User: The target is a Parabacteroides type II toxin-antitoxin system toxin of the RelE/ParE family: MEIRSSKLFKQQVTDLVCYLKVTFGKRIAFRVKSEIEKKVFLLKLFPNMGTVEPLLEEEPLVYRYLVIKHNKILYTVEENYIFIHLLWDCRQDPGHLMELIKDVD

The starting design is a 72-residue minibinder: SLYQRLEKELDKGIELLRKKFGKDPKKVEEAAYKEIKKYFKEKFKDELKDPNFKEGIEGMTKFAVRDFIYLN

Predicted complex (target, then binder):
Amino acid sequence: MEIRSSKLFKQQVTDLVCYLKVTFGKRIAFRVKSEIEKKVFLLKLFPNMGTVEPLLEEEPLVYRYLVIKHNKILYTVEENYIFIHLLWDCRQDPGHLMELIKDVD
Amino acid sequence: SLYQRLEKELDKGIELLRKKFGKDPKKVEEAAYKEIKKYFKEKFKDELKDPNFKEGIEGMTKFAVRDFIYLN
Repeated sequence: MEIRSSKLFKQQVTDLVCYLKVTFGKRIAFRVKSEIEKKVFLLKLFPNMGTVEPLLEEEPLVYRYLVIKHNKILYTVEENYIFIHLLWDCRQDPGHLMELIKDVD
Repeated sequence: SLYQRLEKELDKGIELLRKKFGKDPKKVEEAAYKEIKKYFKEKFKDELKDPNFKEGIEGMTKFAVRDFIYLN
């Protein structure tokens, strides 16, 4: 199953990795980047491995998430591909997630 | 679940590489790839009959070797 991701997600990962590299060094940044890539790759094998996101259950799509440290990778399983919508920092206000998801694409 | 078992075996595979190839992994990439592929073939013998899972294991093998080289 193909993996597609939003421009927002790609930018968010780039920003996170850059922040980690500057703040904690390249080894920590590489570790987090590697974990993201591995989890995303596993979605090809296990599209439904993520937990259903209860904050978005009233949305038309079924949103699922994967957890990496304090972040959620928010995705949906489409007919022929998996779409990764965004990277969400769980320390933020949950109401902001509902606003942010509407701006994806 | 199979996904949880795969994650556990990935961690074990990386540790196997550390024991076999030590702390300077950058010069042994091809050998590490062959060794981890052999390990997964044994651990997932029945699951590797599924071509989709086999393709996935090839990808995870590459990730395991990369992590061994750059995170060791």

How does it sit?

Advisor: All structures and binding outcomes here are computed, not measured. From binder helix 1, L2, Y3 and L6 cover the target's hydrophobic L42, F46 and M49, while E7 forms a salt bridge with target K39.

Binder helix 3 supplies the rest. Its F53, M60 and F63 lie along target residues E37 to L45, its R66 and D67 bond with target S34, E37 and K38, and its Y70 and L71 rest on target F30.

User: Rate G59F/R66M as positive, negative, or null for affinity.

Advisor: Negative, most likely. Binder R66 lies against target F30, hydrogen-bonds to S34 and pairs with E37, while binder G59 only grazes target F41. The candidate has no reliable pose. Methionine cannot replace arginine's polar bonds, and phenylalanine may crowd the interface, so either could be responsible.

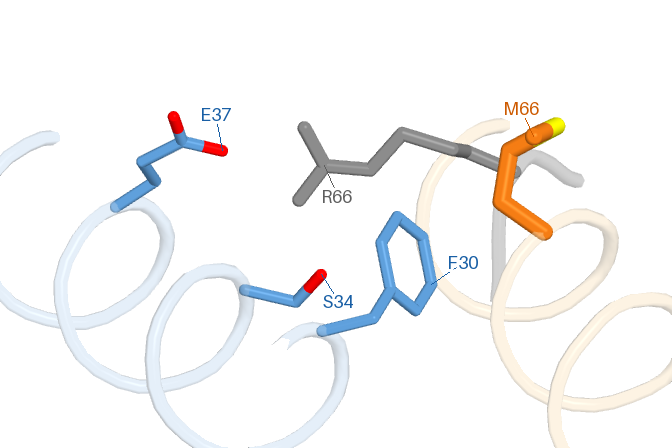
R66M beside target F30, S34 and E37, with the old side chain gray, the new one orange and target residues blue. The close-ups each come from a single predicted structure, whose polar contacts are dashed; some don't hold up in repeat predictions, and the text doesn't count them.

User: Consider M60R. Does it raise, lower, or preserve binding?

Advisor: It is predicted to lower it. Binder M60 nestles against target K38, F41 and L42. Arginine yields no dependable pose, plausibly because it brings a positive charge into a greasy patch beside a lysine.

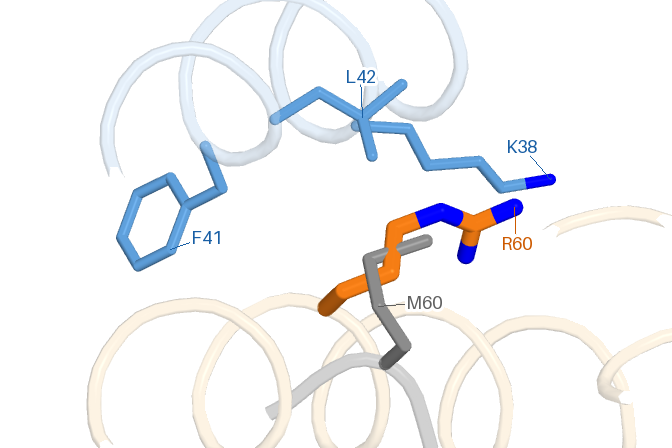
M60R with target K38, F41 and L42.

User: Predict the direction in which E29K/N52K shifts affinity.

Advisor: Upward; affinity likely rises, making this the incumbent, the best design so far and the base for further mutations. Binder position 29 has no lasting target contact, and 52 only brushes target L45, before and after. The contacts do not explain the gain.

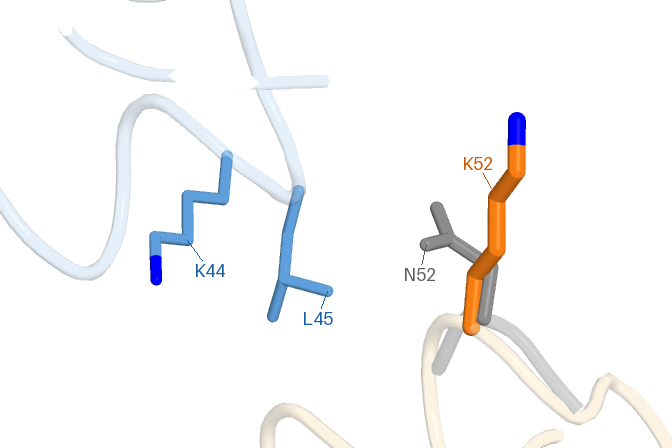
N52K near target K44 and L45.

User: Is it correct to say that N72Q outperforms the incumbent?

Advisor: No; predicted performance is on par. Either amide at the binder's tip just skims target R27. Binder L71 picks up contact with target R31 without evident benefit, and N72 stays.

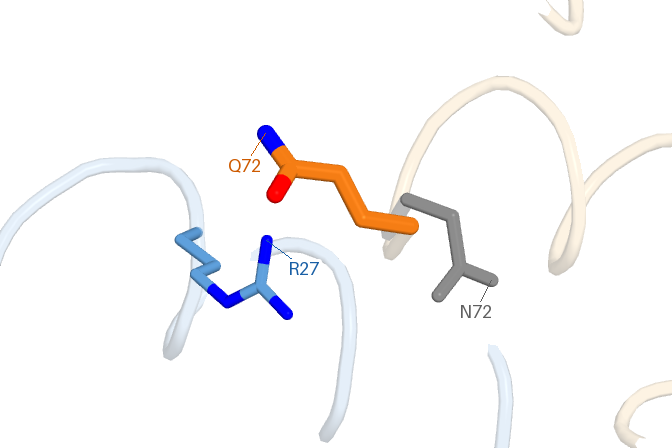
N72Q beside target R27.

User: Does Y3F/E7I/L10S/R66Q outperform the incumbent at binding?

Advisor: No, it is expected to underperform. Binder F3 keeps target F46 and M49 and adds L42, but I7 loses the salt bridge to target K39, S10 leaves target K38, and Q66 gives up target S34 and E37. Together these losses probably outweigh the added packing.

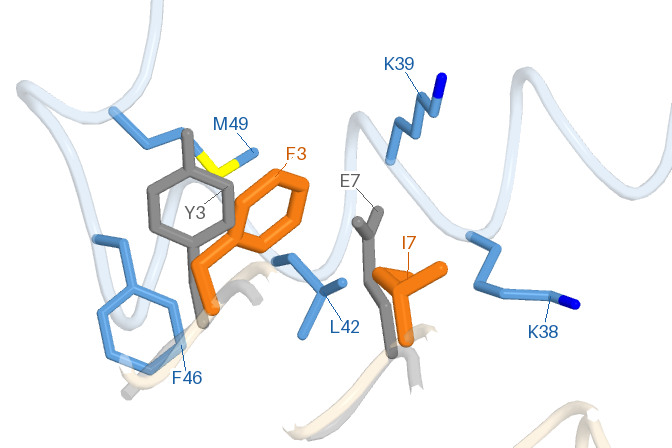
Y3F/E7I with target K38, K39, L42, F46 and M49.

User: Is Y3H positive, negative, or null for affinity?

Advisor: Positive, most likely, and it joins the incumbent. Histidine covers target F46 and M49 as tyrosine does. Binder L71 gains target R31, but that also happens in candidates that do not improve. The smaller ring may fit better, though the contacts leave the reason open.

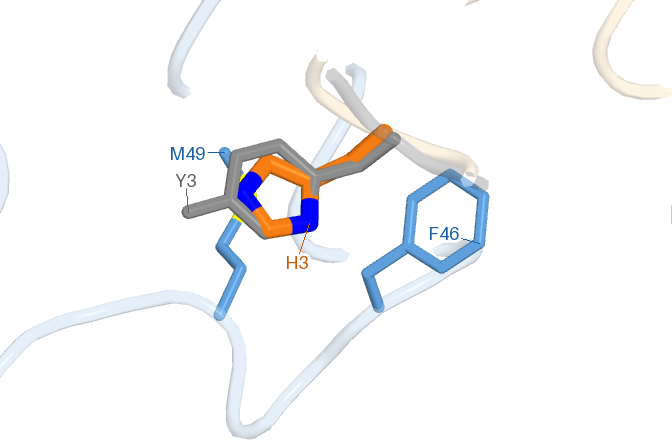
Y3H against target F46 and M49.

User: Does L6E/L10F/F53G/N72Q raise, lower, or preserve binding?

Advisor: It lowers predicted binding. Binder positions 6 and 10 let go of target L42 and K38 respectively, G53 loses a light touch on target L45 and F46, and Q72 still skims target R27. Binder K52 and E55 find new contacts, but L2, E7 and R66 lose packing, and E7 nears the like-charged target E35. Stripping hydrophobic side chains probably unsettles the interface.

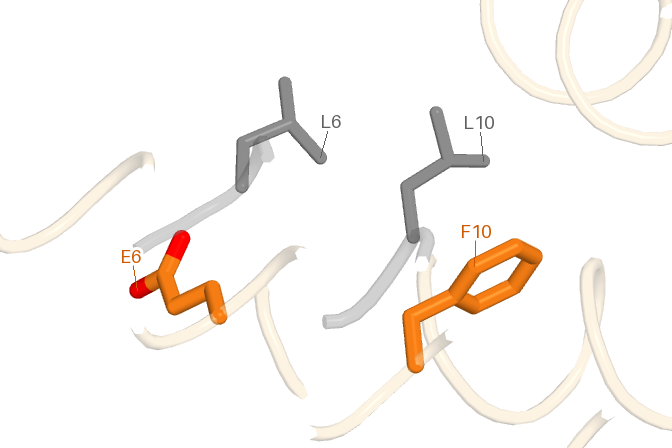
L6E/L10F, with the old binder laid onto the new pose.

User: Which way does D67Q/L71T shift affinity?

Advisor: Downward; affinity likely drops sharply. Binder D67 bonds to target S34 and K38, while L71 lies against target R27, F30 and R31 and hydrogen-bonds to R27 through the backbone. No convincing pose emerges, perhaps because glutamine lacks the charge and threonine offers less hydrophobic surface.

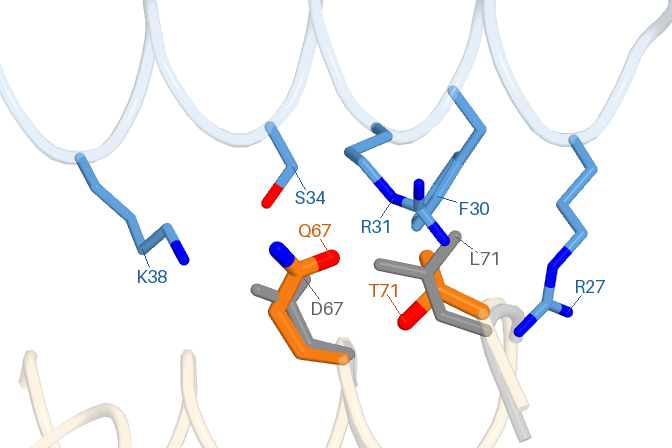
D67Q/L71T laid onto the earlier pose, with target R27, F30, R31, S34 and K38.

User: Is it correct that L2Y/G59I/F63D/R66W outperforms the incumbent?

Advisor: No; it is predicted to underperform badly and cannot be placed reliably. Binder L2 ordinarily touches target F46, and G59 grazes target F41. F63D swaps a ring spanning target E37, K38 and F41 for an acid that E37 may repel, and R66W removes a salt bridge. Those two look costly, but neither is isolated.

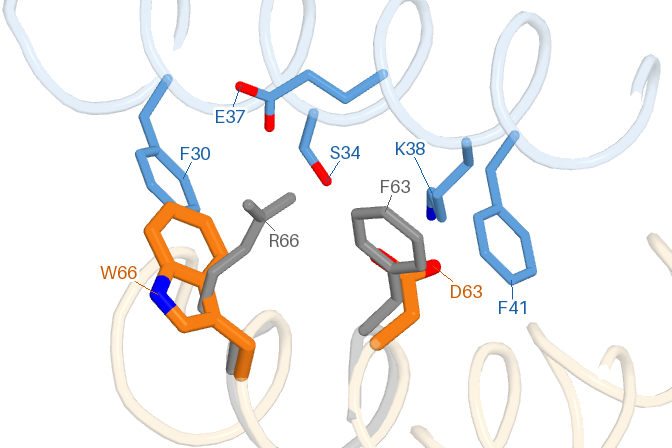
F63D/R66W laid onto the earlier pose, with target F30, S34, E37, K38 and F41.

User: Does L2V/H3L/F63M/R66Q bind better than the incumbent?

Advisor: No, its computed binding is far worse, with no trustworthy pose. Binder L2 and H3 both cover target F46, while F63 and R66 both meet target E37. Although three replacements are hydrophobic, the lost rings and charge may matter more than greasiness alone.

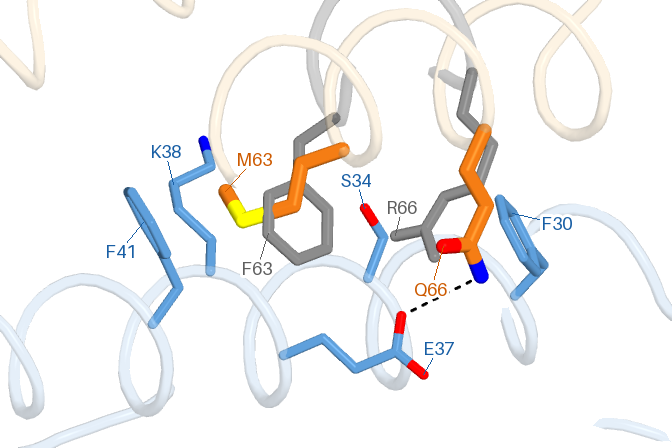
F63M/R66Q with target F30, S34, E37, K38 and F41.

User: Rate L6V/L10M/G59T as positive, negative, or null.

Advisor: Positive, most likely, and all three carry forward. Binder position 6 shifts from target L42 to F46, M10 eases off target K38, and T59 now presses on target F41, which glycine hardly reaches. A small side chain may fill a gap there, though the credit belongs to the set.

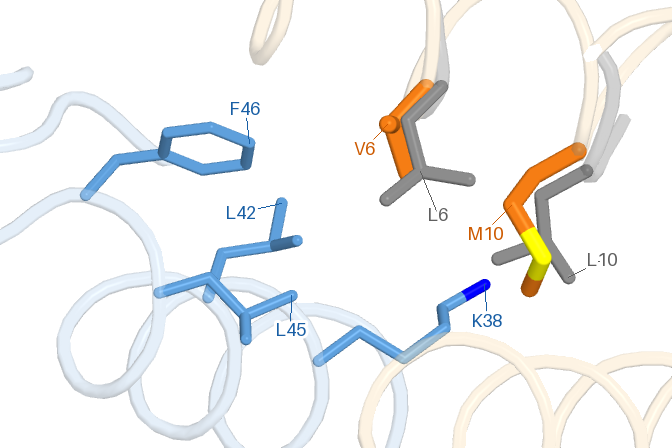
L6V/L10M with target K38, L42, L45 and F46.

User: Consider G13A/V28T/D46E/L48A. Does it raise, lower, or preserve binding?

Advisor: It raises modelled binding and becomes the incumbent. None of these binder positions steadily touches the target, before or after. Elsewhere, binder V6, M10 and F53 settle onto target L42, K38 and L45 respectively, while M60 loses target L42. The effect seems indirect; alanine favors helices more than glycine does, which could contribute.

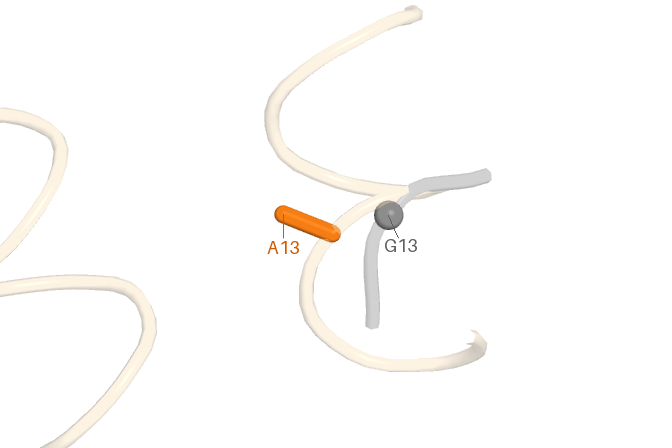
G13A in the binder, with no target residue close enough to draw.

User: Predict how R66E/Y70N shifts affinity.

Advisor: Downward; affinity likely falls steeply, and the binder sits differently. Its E66 abandons target F30, S34 and E37, pairing with target R31 close to the like-charged E35. Binder N70 loses the tyrosine's contact with target F30. Charge reversal and ring loss together probably dislodge this end.

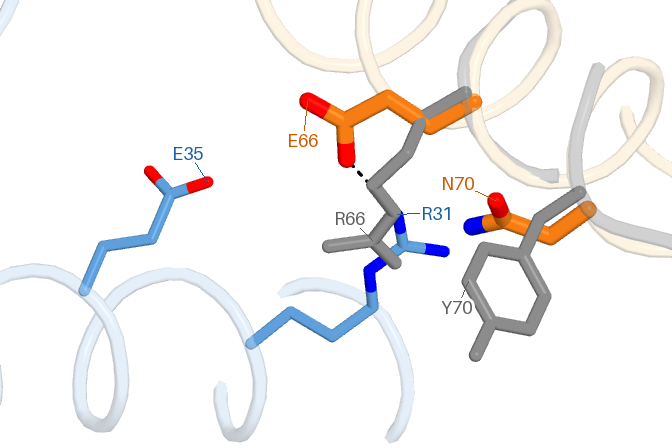
R66E/Y70N with target R31 and E35, the old binder laid onto the new pose.

User: Is it fair to say that I14Y/D67L/Y70S/N72E outperforms the incumbent?

Advisor: No; it is expected to do far worse. Binder L67 cannot make aspartate's bonds to target S34 and K38, and positions 14 and 72 lose faint contacts, although S70 still meets target F30. Binder R66 also releases target F30 and S34, F53 leaves target L45, and E7 pairs with target K38 while nearing E35. Disruption of the polar network is a plausible cause.

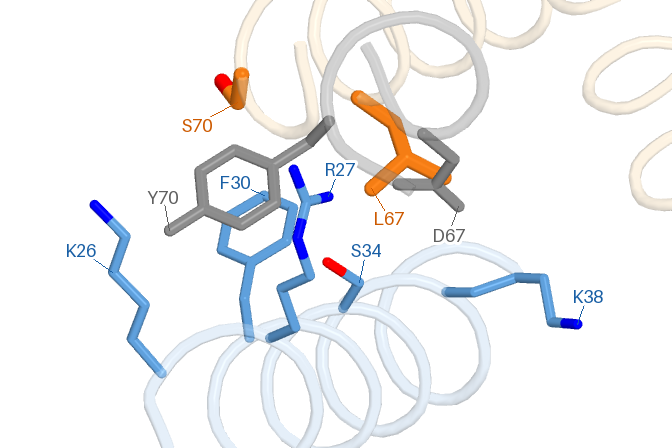
D67L/Y70S with target K26, R27, F30, S34 and K38.

User: Does M60R/Y70F outperform the incumbent?

Advisor: No, it underperforms by a wide predicted margin, and its placement is uncertain. In the incumbent, M60 rests on target F41 and Y70 on target F30. M60R is the likelier culprit, since it hurts the starting design alone, but the cost of losing tyrosine's hydroxyl is unknown.

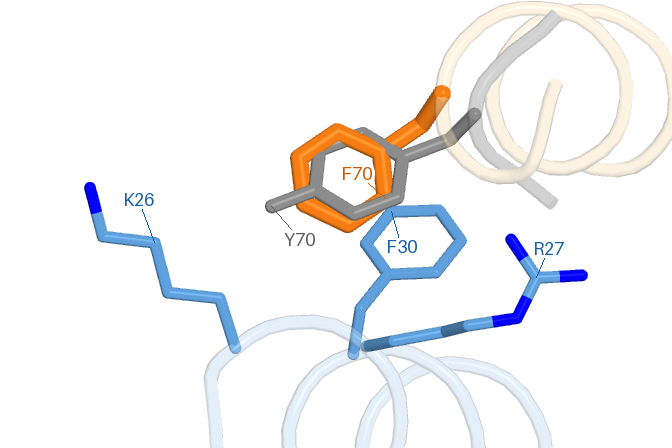
Y70F laid onto the earlier pose, with target K26, R27 and F30.

User: Rate R66K as positive, negative, or null for affinity.

Advisor: Negative, most likely. Lysine keeps the contact with target F30 and the salt bridge to E37, but loses the hydrogen bond to S34. This suggests that charge is not enough: arginine's broad guanidinium group can serve both polar partners at once.

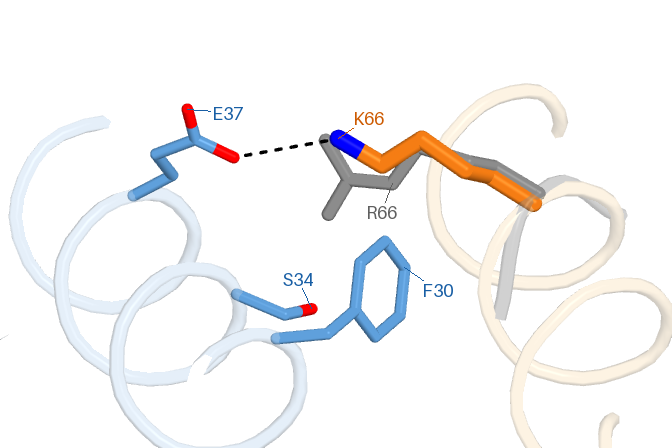
R66K with target F30, S34 and E37.

User: Which design is best overall?

Advisor: The incumbent carrying Y3H/L6V/L10M/G13A/V28T/E29K/D46E/L48A/N52K/G59T has a confidently modelled interface and is predicted to bind far better than the start: SLHQRVEKEMDKAIELLRKKFGKDPKKTKEAAYKEIKKYFKEKFKEEAKDPKFKEGIETMTKFAVRDFIYLN

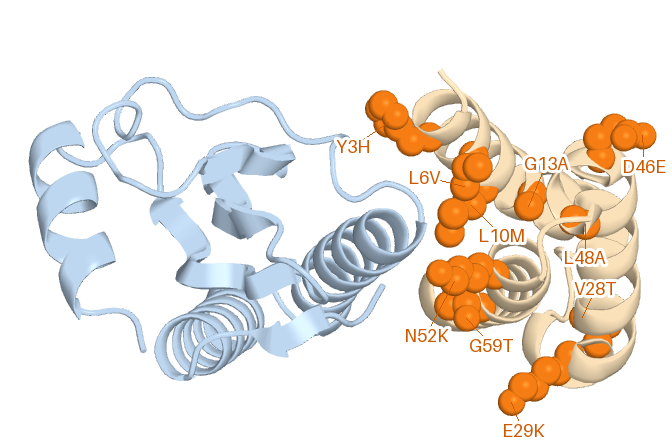
The final complex, target pale blue and binder pale orange, with side chains that differ from the start as orange spheres.

User: What does this target want from a binder?

Advisor: The predictions favor hydrophobic cover around precise polar pairs. Binder L2, H3, V6 and F53 cover the target's L42, L45, F46 and M49 patch, with histidine preferred over tyrosine at 3. Target F41 takes the binder's small T59, nonpolar M60 and aromatic F63, while target F30 takes the ring of Y70 and the aliphatic L71.

Among polar groups, they favor binder arginine at 66 for target S34 and E37, aspartate at 67 for target S34 and K38, and glutamate at 7 for target K39. They disfavor arginine at binder position 60 and even lysine at 66. Removing those acids, charging position 6, or losing the rings at 63 and 70 also looks risky, though that evidence comes only from combined mutations.